User: The target is an arthropod PABS domain-containing protein.

Target sequence: MARGKEDYKDKEIVILGGGDGALLYELLKENPKNVIMLEIDDVVMKACGKYMRSICGDVLDKKSGPNYQIIVEDCMKSMQTFIKEGRKFDYVFGDLTDIPITATPTGELWDFFLNMLQLSFKILKPNGKFMTHGNGTSSVEALKMYESQLMKLEPPVTINKSTAFVPSFYEDWVFYQISFAQKA

Starting minibinder: GRYPSRPRSRVFQILARFFGLEPEDISDSEATRLLDDPNLPAEIFRRQFRDAVDLSLALFFYARHV

Predicted starting complex, target first:
């Protein structure tokens, strides 16, 4: 069980992926200033908006509201646009459940996750945080490799992690809060 | 290296399995039409997305616990 200290009221938030709408729906209940969800797969949103309304409410129907918008786009492209515009956010959530994190440090998938992390930190405010799931606690090598990649980020980061039971996996999972490192 | 070709999302895999098709053969417009098929049970999506939803909700609780 994790005890967070985060307060999302009046905050600016980016969600990478999250096309089932669950995270967006829950975050909106916290009265943030603005949430931008970047989801490349419109078909996922159509399906979940139709069949999973108890989970996402109506947030996927119009793809926008007073304090949120959904951009159907590759999140890497959207983040590069935000960087060019000098835009910064309080939180970036990595919610890319259809692109699995692998234990292998080689290959195009791992390069994808590293690039995503690099871009995310360029759109975070100095006191902002990157929030993401890791893997099940039994996936020791995957967790080790992911954490080793985080330690390679520039500027350097501080890794906070906690565990929470995830019922559908019947296993505790590790979740990360990653922020810019403070000077020693 | 560029990211490999975008994998078919699990919606395409669900539709392919239910209708006896291949995921790569389903266009976005065909997927939209198949999603409206009255024989497609809502429960298949709830079951197949439970892991993603559980992770998203746990991610939310990780950042804030009430």
């Amino acid at each position: 069980m994790a005890r967070g200290k985060e307060d999302y009221k009046d905050k600016e938030i980016v969600i990478l992926g999250g096309g089932d709408g669950a995270l967006l729906y829950e975050l909106l209940k916290e009265n943030p200033k603005n949430v931008i969800m970047l989801e490349i797969d419109d078909v996922v949103m159509k399906a979940c908006g139709k069949y999973m309304r108890s989970i996402c409410g109506d947030v996927l129907d119009k793809k926008s509201g007073p304090n949120y918008q959904i951009i159907v786009e590759d999140c890497m492209k959207s983040m590069q646009t935000f960087i060019k515009e000098g835009r910064k956010f309080d939180y970036v959530f990595g919610d890319l459940t259809d692109i699995p994190i692998t234990a292998t440090p080689t290959g195009e998938l791992w390069d994808f996750f590293l690039n995503m992390l690099q871009l995310s930190f360029k759109i975070l405010k100095p006191n902002g945080k990157f929030m993401t799931h890791g893997n099940g606690t039994s996936s020791v090598e995957a967790l080790k490799m992911y954490e080793s990649q985080l330690m390679k980020l520039e500027p350097p980061v501080t890794i906070n992690k906690s565990t929470a039971f995830v019922p559908s996996f019947y296993e505790d999972w590790v979740f990360y809060q990653i922020s810019f490192a403070q000077k020693a | 290296g560029r990211y490999p070709s975008r994998p078919r999302s699990r919606v395409f895999q669900i539709l392919a399995r239910f209708f006896g098709l291949e995921p790569e053969d389903i266009s976005d417009s065909e997927a939209t039409r198949l999603l409206d098929d009255p024989n497609l049970p809502a429960e298949i999506f709830r079951r197949q997305f439970r892991d993603a939803v559980d992770l998203s909700l746990a991610l939310f609780f990780y950042a804030r616990h009430v």

All structures and binding outcomes here are computed predictions, not assay measurements.

The first design is Arg10→Val + Phe12→Tyr + Leu59→Ile. In the binder, Arg10 has no stable contact, Phe12 meets target Val43, and Leu59 nestles among target Phe93, Met131, Thr132 and Phe175. Does it bind better or worse than the starting template?

Expert: Worse; predicted binding drops. Tyr12 keeps its partner, and Ile59 adds target Asp95 and His133. The contacts don't explain the loss, and no single change can be blamed.

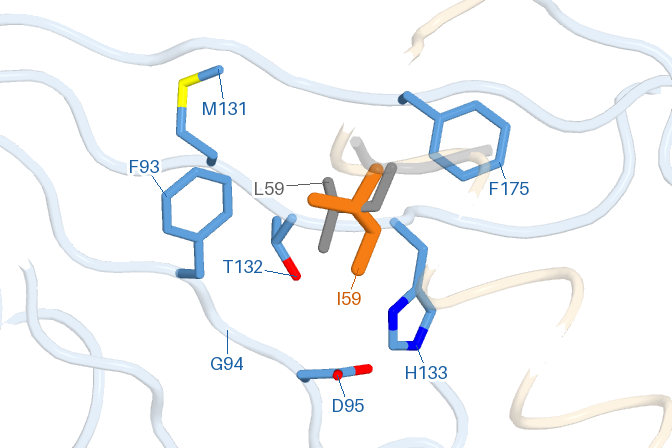
Leu59→Ile, with the old side chain gray, the new one orange, and target residues including Phe93, Met131 and Phe175 blue. Throughout, dashed lines are the polar contacts of just the one model drawn; some don't hold up in repeat predictions, and the text doesn't count them.

User: Binder Arg46, in helix 3, grazes target Tyr51 and Met52. Is Arg46→Ser a gain or a loss?

Expert: Seemingly a loss, by the prediction. Ser46 only brushes target Met52, so serine may be too short to cover this edge of the interface.

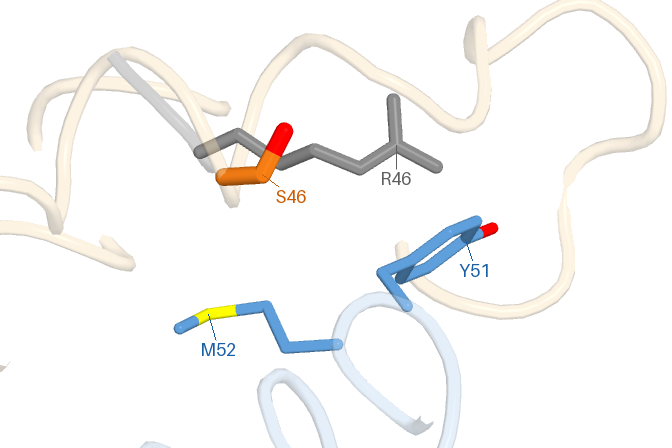
Arg46→Ser beside target Tyr51 and Met52.

User: Binder Ala52, also in helix 3, lightly touches target Asp20 and Thr97. Should Ala52→Ile be avoided?

Expert: No, it boosts predicted binding and becomes the template. Ile52's own contacts remain light, but binder Ser56 gains a hydrogen bond to target Asp20, while binder Leu57 and Phe61 reach target Ala22 and Met1. The added bulk may seat the helix better.

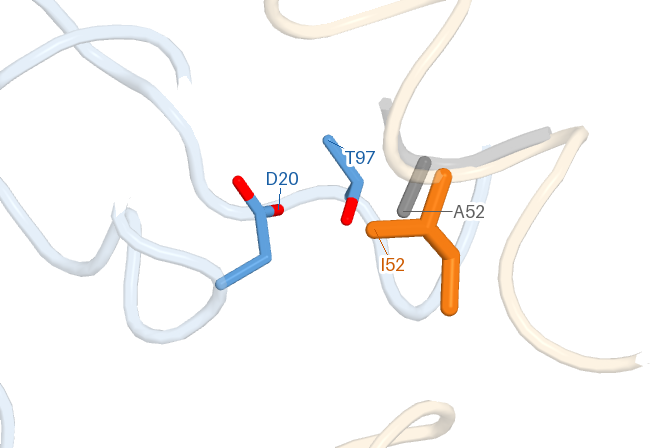
Ala52→Ile beside target Asp20 and Thr97.

User: Does Ile52→Asn, at that same lightly engaged position, leave affinity intact?

Expert: No, predicted affinity drops. Asn52 skims target Asp20 and Asp98, and binder Phe61 loses target Met1. Asparagine is not much smaller than isoleucine, which suggests that nonpolar character or shape matters here.

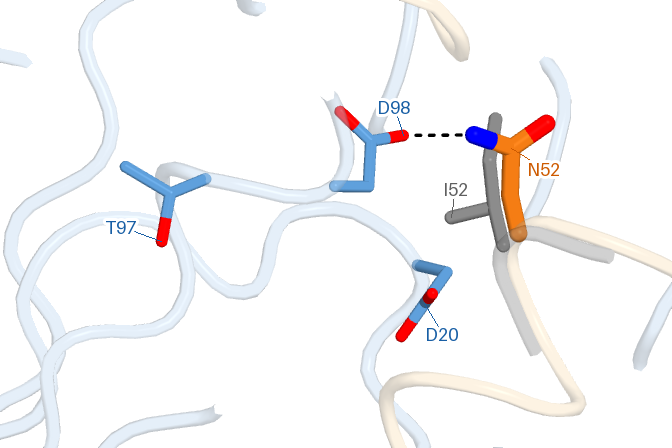
Ile52→Asn near target Asp20, Thr97 and Asp98.

User: Next is Leu55→Phe + Phe60→Leu + Tyr62→Thr, along helix 3. Leu55 contacts target Val166, Phe169 and Trp173; Phe60 lies against target Tyr8, Leu23, Glu26, Leu27 and Glu30; Tyr62 meets target Ser162 and Ala164. Better or worse than the template?

Expert: Worse; modelled binding falls. Phe55 and Thr62 both reach target Phe175, but Leu60 loses target Leu23 and Glu30. Leucine may underfill that site, though the changes aren't separated.

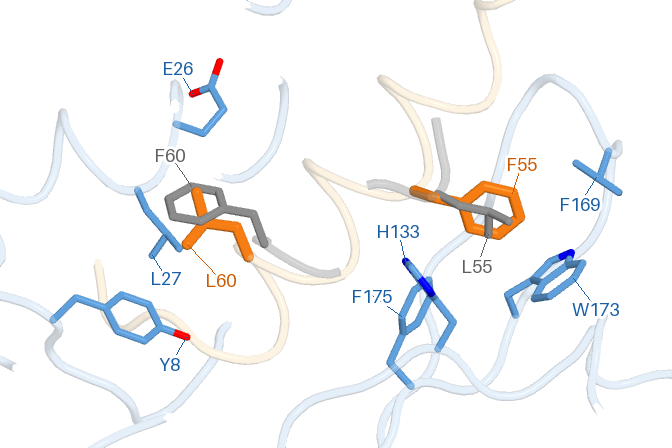
Phe60→Leu and Leu55→Phe with target residues including Tyr8, Leu27, Phe169 and Trp173.

User: Binder Phe49, in helix 3, rests on target Cys48 and Met52. Is Phe49→Leu a gain or a loss?

Expert: Seemingly neither; the prediction is a wash, so the template stays. Leu49 loses target Cys48 but keeps Met52, suggesting that the aromatic ring is dispensable.

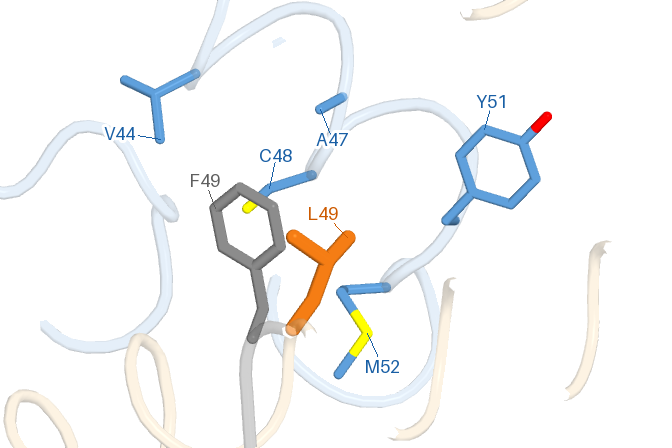
Phe49→Leu near target Cys48, Tyr51 and Met52.

User: Binder loop residues Arg2 and Ser5 lack lasting contacts, while Leu59 sits against target Phe93, Asp95, Met131 and Thr132. Should Arg2→Gly + Ser5→Ala + Leu59→Ala be avoided?

Expert: Yes, predicted binding drops. Ala59 only grazes target Phe93 and Phe175, and Gly2 skims target Phe169 and Trp173. Emptying the largely hydrophobic pocket around position 59 is a plausible cause, although the loop changes may contribute.

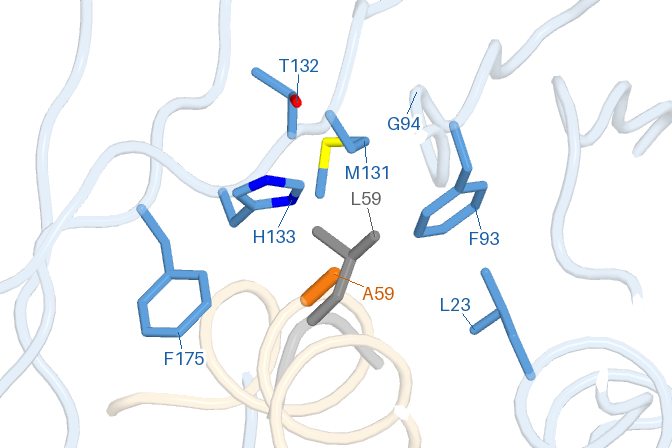
Leu59→Ala among target Phe93, Met131, Thr132 and Phe175.

User: Binder Ala58, in helix 3, touches target Phe175. Does Ala58→Met leave affinity intact?

Expert: Yes, computed affinity is intact. Met58 also reaches target Val166, so there appears to be room for a longer side chain but little reward. The template keeps alanine.

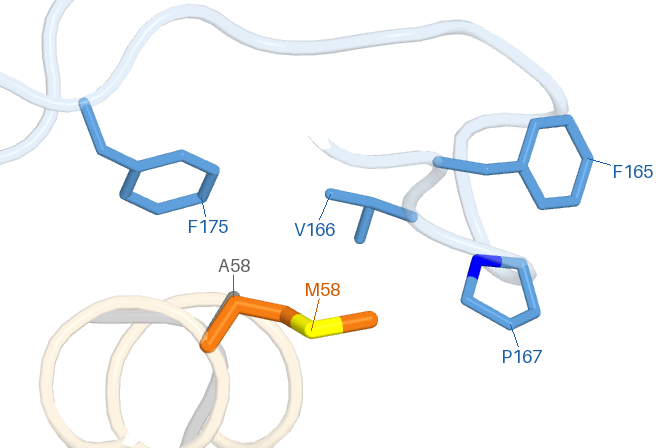
Ala58→Met beside target Val166 and Phe175.

User: Phe12→Lys + Ala31→Glu + Phe45→His alters each binder helix. Phe12 and Ala31 contact target Val43, and Phe45 covers target Ala47 and Tyr51. Better or worse?

Expert: Far worse; predicted binding drops sharply. Lys12 has no stable contact, Glu31 stays against target Val43, and His45 retains only target Tyr51. Together, these charged and polar groups probably suit the hydrophobic face of this target helix poorly.

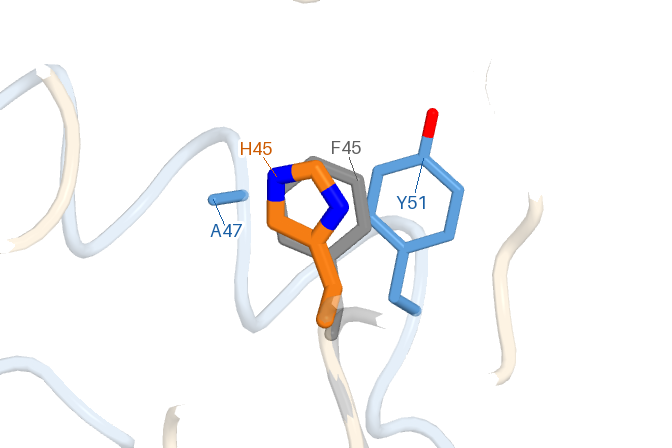
Phe45→His beside target Ala47 and Tyr51.

User: Binder Leu35, in helix 2, lies on target Lys46 and Ala47, and its backbone hydrogen-bonds to target Lys50 and Tyr51. Is Leu35→Lys a gain or a loss?

Expert: A large predicted loss. Lys35 keeps the same side-chain neighbors but loses the hydrogen bond to target Lys50. The likely problem is replacing a hydrophobic anchor with a positive charge close to the target's own lysines.

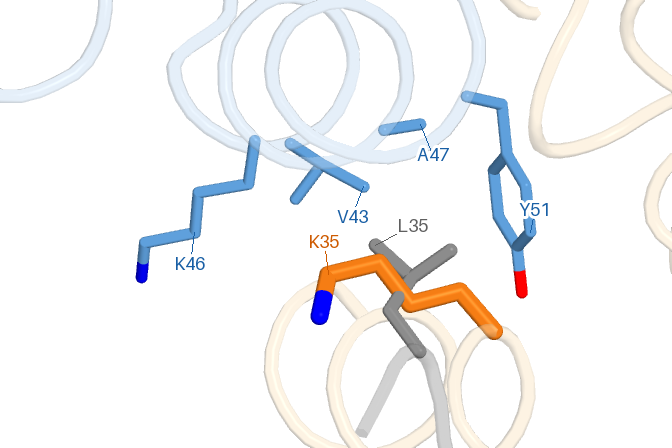
Leu35→Lys near target Val43, Lys46, Ala47 and Tyr51.

User: In the binder, Arg46 brushes target Tyr51 and Met52, Phe49 meets target Cys48 and Met52, and Phe60 occupies the site around target Tyr8 and Leu27. Should Arg46→Gln + Phe49→Met + Phe60→Trp be avoided?

Expert: No, it boosts predicted binding, and this design becomes the template. Gln46 hydrogen-bonds to the backbone of target Tyr51, Met49 touches target Met52, and Trp60 keeps all of phenylalanine's partners. The new hydrogen bond and broader ring may both help, but the binder also shifts on the target, and no change can be credited alone.

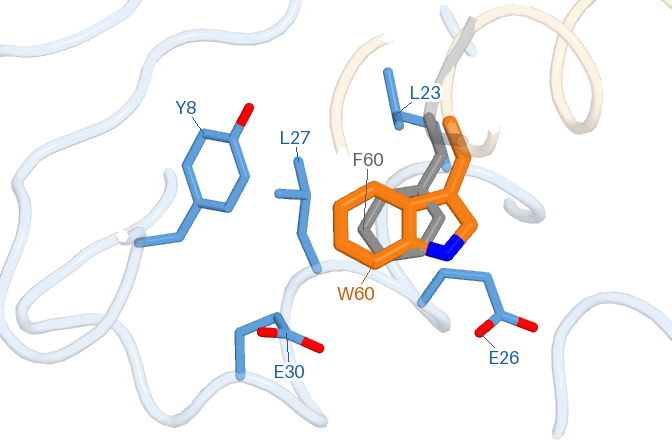
Phe60→Trp among target Tyr8, Leu23, Glu26, Leu27 and Glu30.

User: Binder loop residue Arg6 forms a salt bridge and hydrogen bond with target Asp98 and touches Ile99. Binder Asp28 meets target Val43, while binder His65 contacts target Met1 and hydrogen-bonds to the Ala2 backbone. Does Arg6→Tyr + Asp28→Ser + His65→Ser leave affinity intact?

Expert: Yes, expected affinity holds, and the template is unchanged. Tyr6 lies against target Thr97, Ser28 grazes target Val43, and Ser65 keeps target Met1. The lost polar interactions may be worth little, or new contacts from binder Tyr3, Pro7 and Arg8 may offset them.

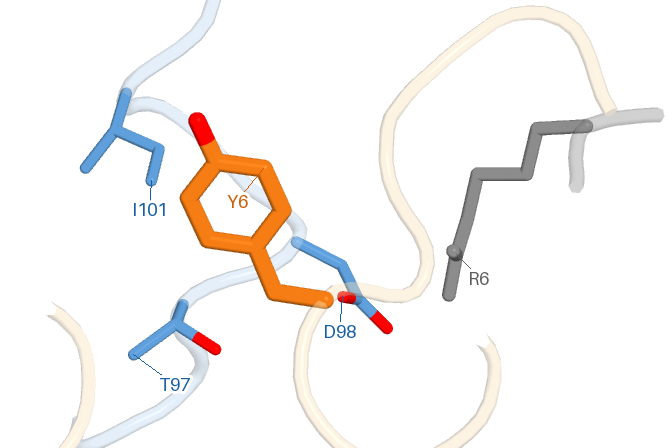
Arg6→Tyr near target Thr97, Asp98 and Ile101, with the old binder overlaid on the new pose.

User: Binder Tyr62 now lies along target Phe175, Tyr176 and Gln177, hydrogen-bonding to the target backbone at Asn160 and Gln177. Is Tyr62→Phe better or worse?

Expert: Neither; predicted binding is about the same, so tyrosine stays. Phe62 keeps the ring contacts without those hydrogen bonds. The hydroxyl may gain only about as much from bonding as it pays for leaving water.

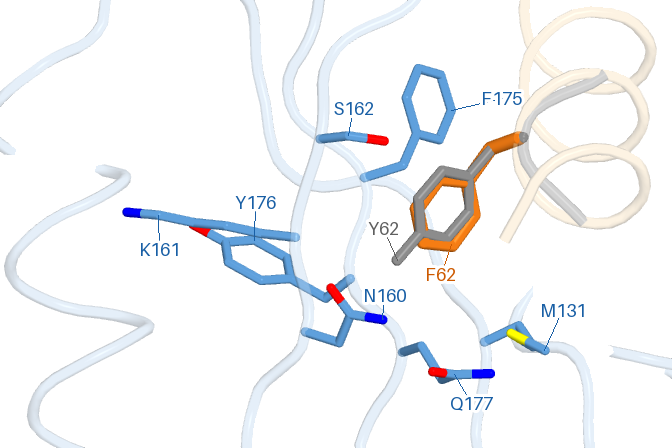
Tyr62→Phe near target Asn160, Phe175, Tyr176 and Gln177.

User: In the binder, Arg2 now forms a salt bridge with target Glu108, Ile52 contacts target Thr97, and Val53 meets target Asp20 and Ile55. Is Arg2→Tyr + Ile52→Asn + Val53→Phe a gain or a loss?

Expert: Seemingly a loss in modelled binding. Tyr2 trades the salt bridge for target Leu96, Ile99 and Phe112; Asn52 hydrogen-bonds to target Thr97 and Asp98; Phe53 adds target Cys48 and Met52. Extra contacts need not mean a better fit. Asn52 is a suspect because it also hurts alone, but the other changes may share the blame.

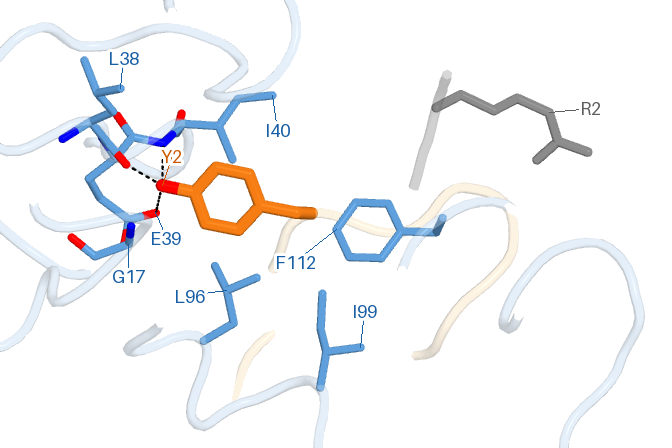
Arg2→Tyr near target Leu96, Ile99 and Phe112, with the old binder overlaid on the new pose.

User: Binder Phe45, in helix 3, covers target Ala47, Tyr51 and Met52. Should Phe45→Trp be avoided?

Expert: Not necessarily; it's predicted to be neutral. Trp45 has the same partners, suggesting that phenylalanine already covers this patch adequately. The template stays.

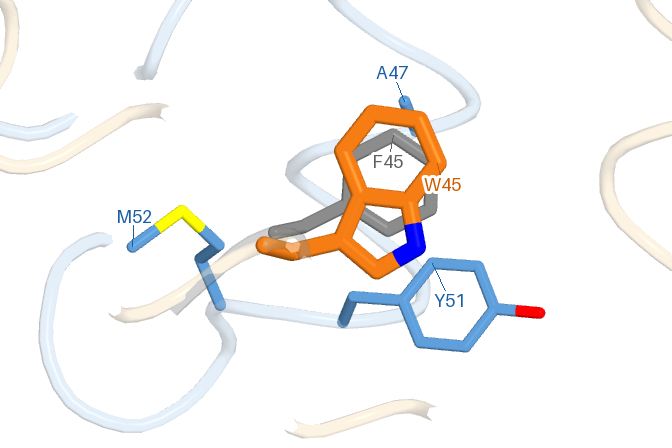
Phe45→Trp beside target Ala47, Tyr51 and Met52.

User: Which design comes out best overall?

Expert: The one carrying Arg46→Gln + Phe49→Met + Ala52→Ile + Phe60→Trp, which is predicted to bind better than the start, with a confidently modelled interface.

Final sequence: GRYPSRPRSRVFQILARFFGLEPEDISDSEATRLLDDPNLPAEIFQRQMRDIVDLSLALWFYARHV

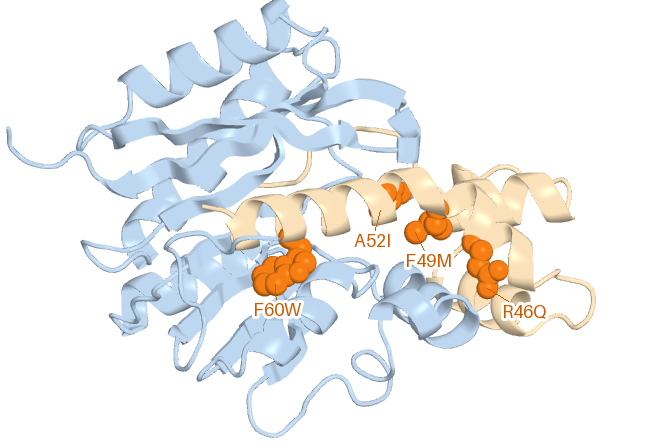
The final complex, with the target pale blue, the binder pale orange and side chains that differ from the start as orange spheres.

User: What does this target want from a binder?

Expert: The predictions favor hydrophobic cover for the target helix bearing Val43, Ala47 and Tyr51, supplied by binder Phe12, Ala31, Leu35 and either phenylalanine or tryptophan at 45. The largest losses come with charged or polar replacements here, most clearly lysine at 35.

Along binder helix 3, they favor isoleucine over alanine or asparagine at 52. Nonpolar residues of different shapes fit at 49, while 46 accommodates glutamine but fares poorly with serine. Combined changes suggest, less firmly, keeping Leu55 against target Phe169 and Trp173, Leu59 in the pocket by target Phe93 and Met131, and a large aromatic at 60 against target Tyr8 and Leu27.

Either tyrosine or phenylalanine serves at binder position 62, and extra bulk at 45 or 58 brings no predicted benefit. Overall, the predictions favor keeping the hydrophobic sites filled and avoiding charge within them, rather than simply adding contacts.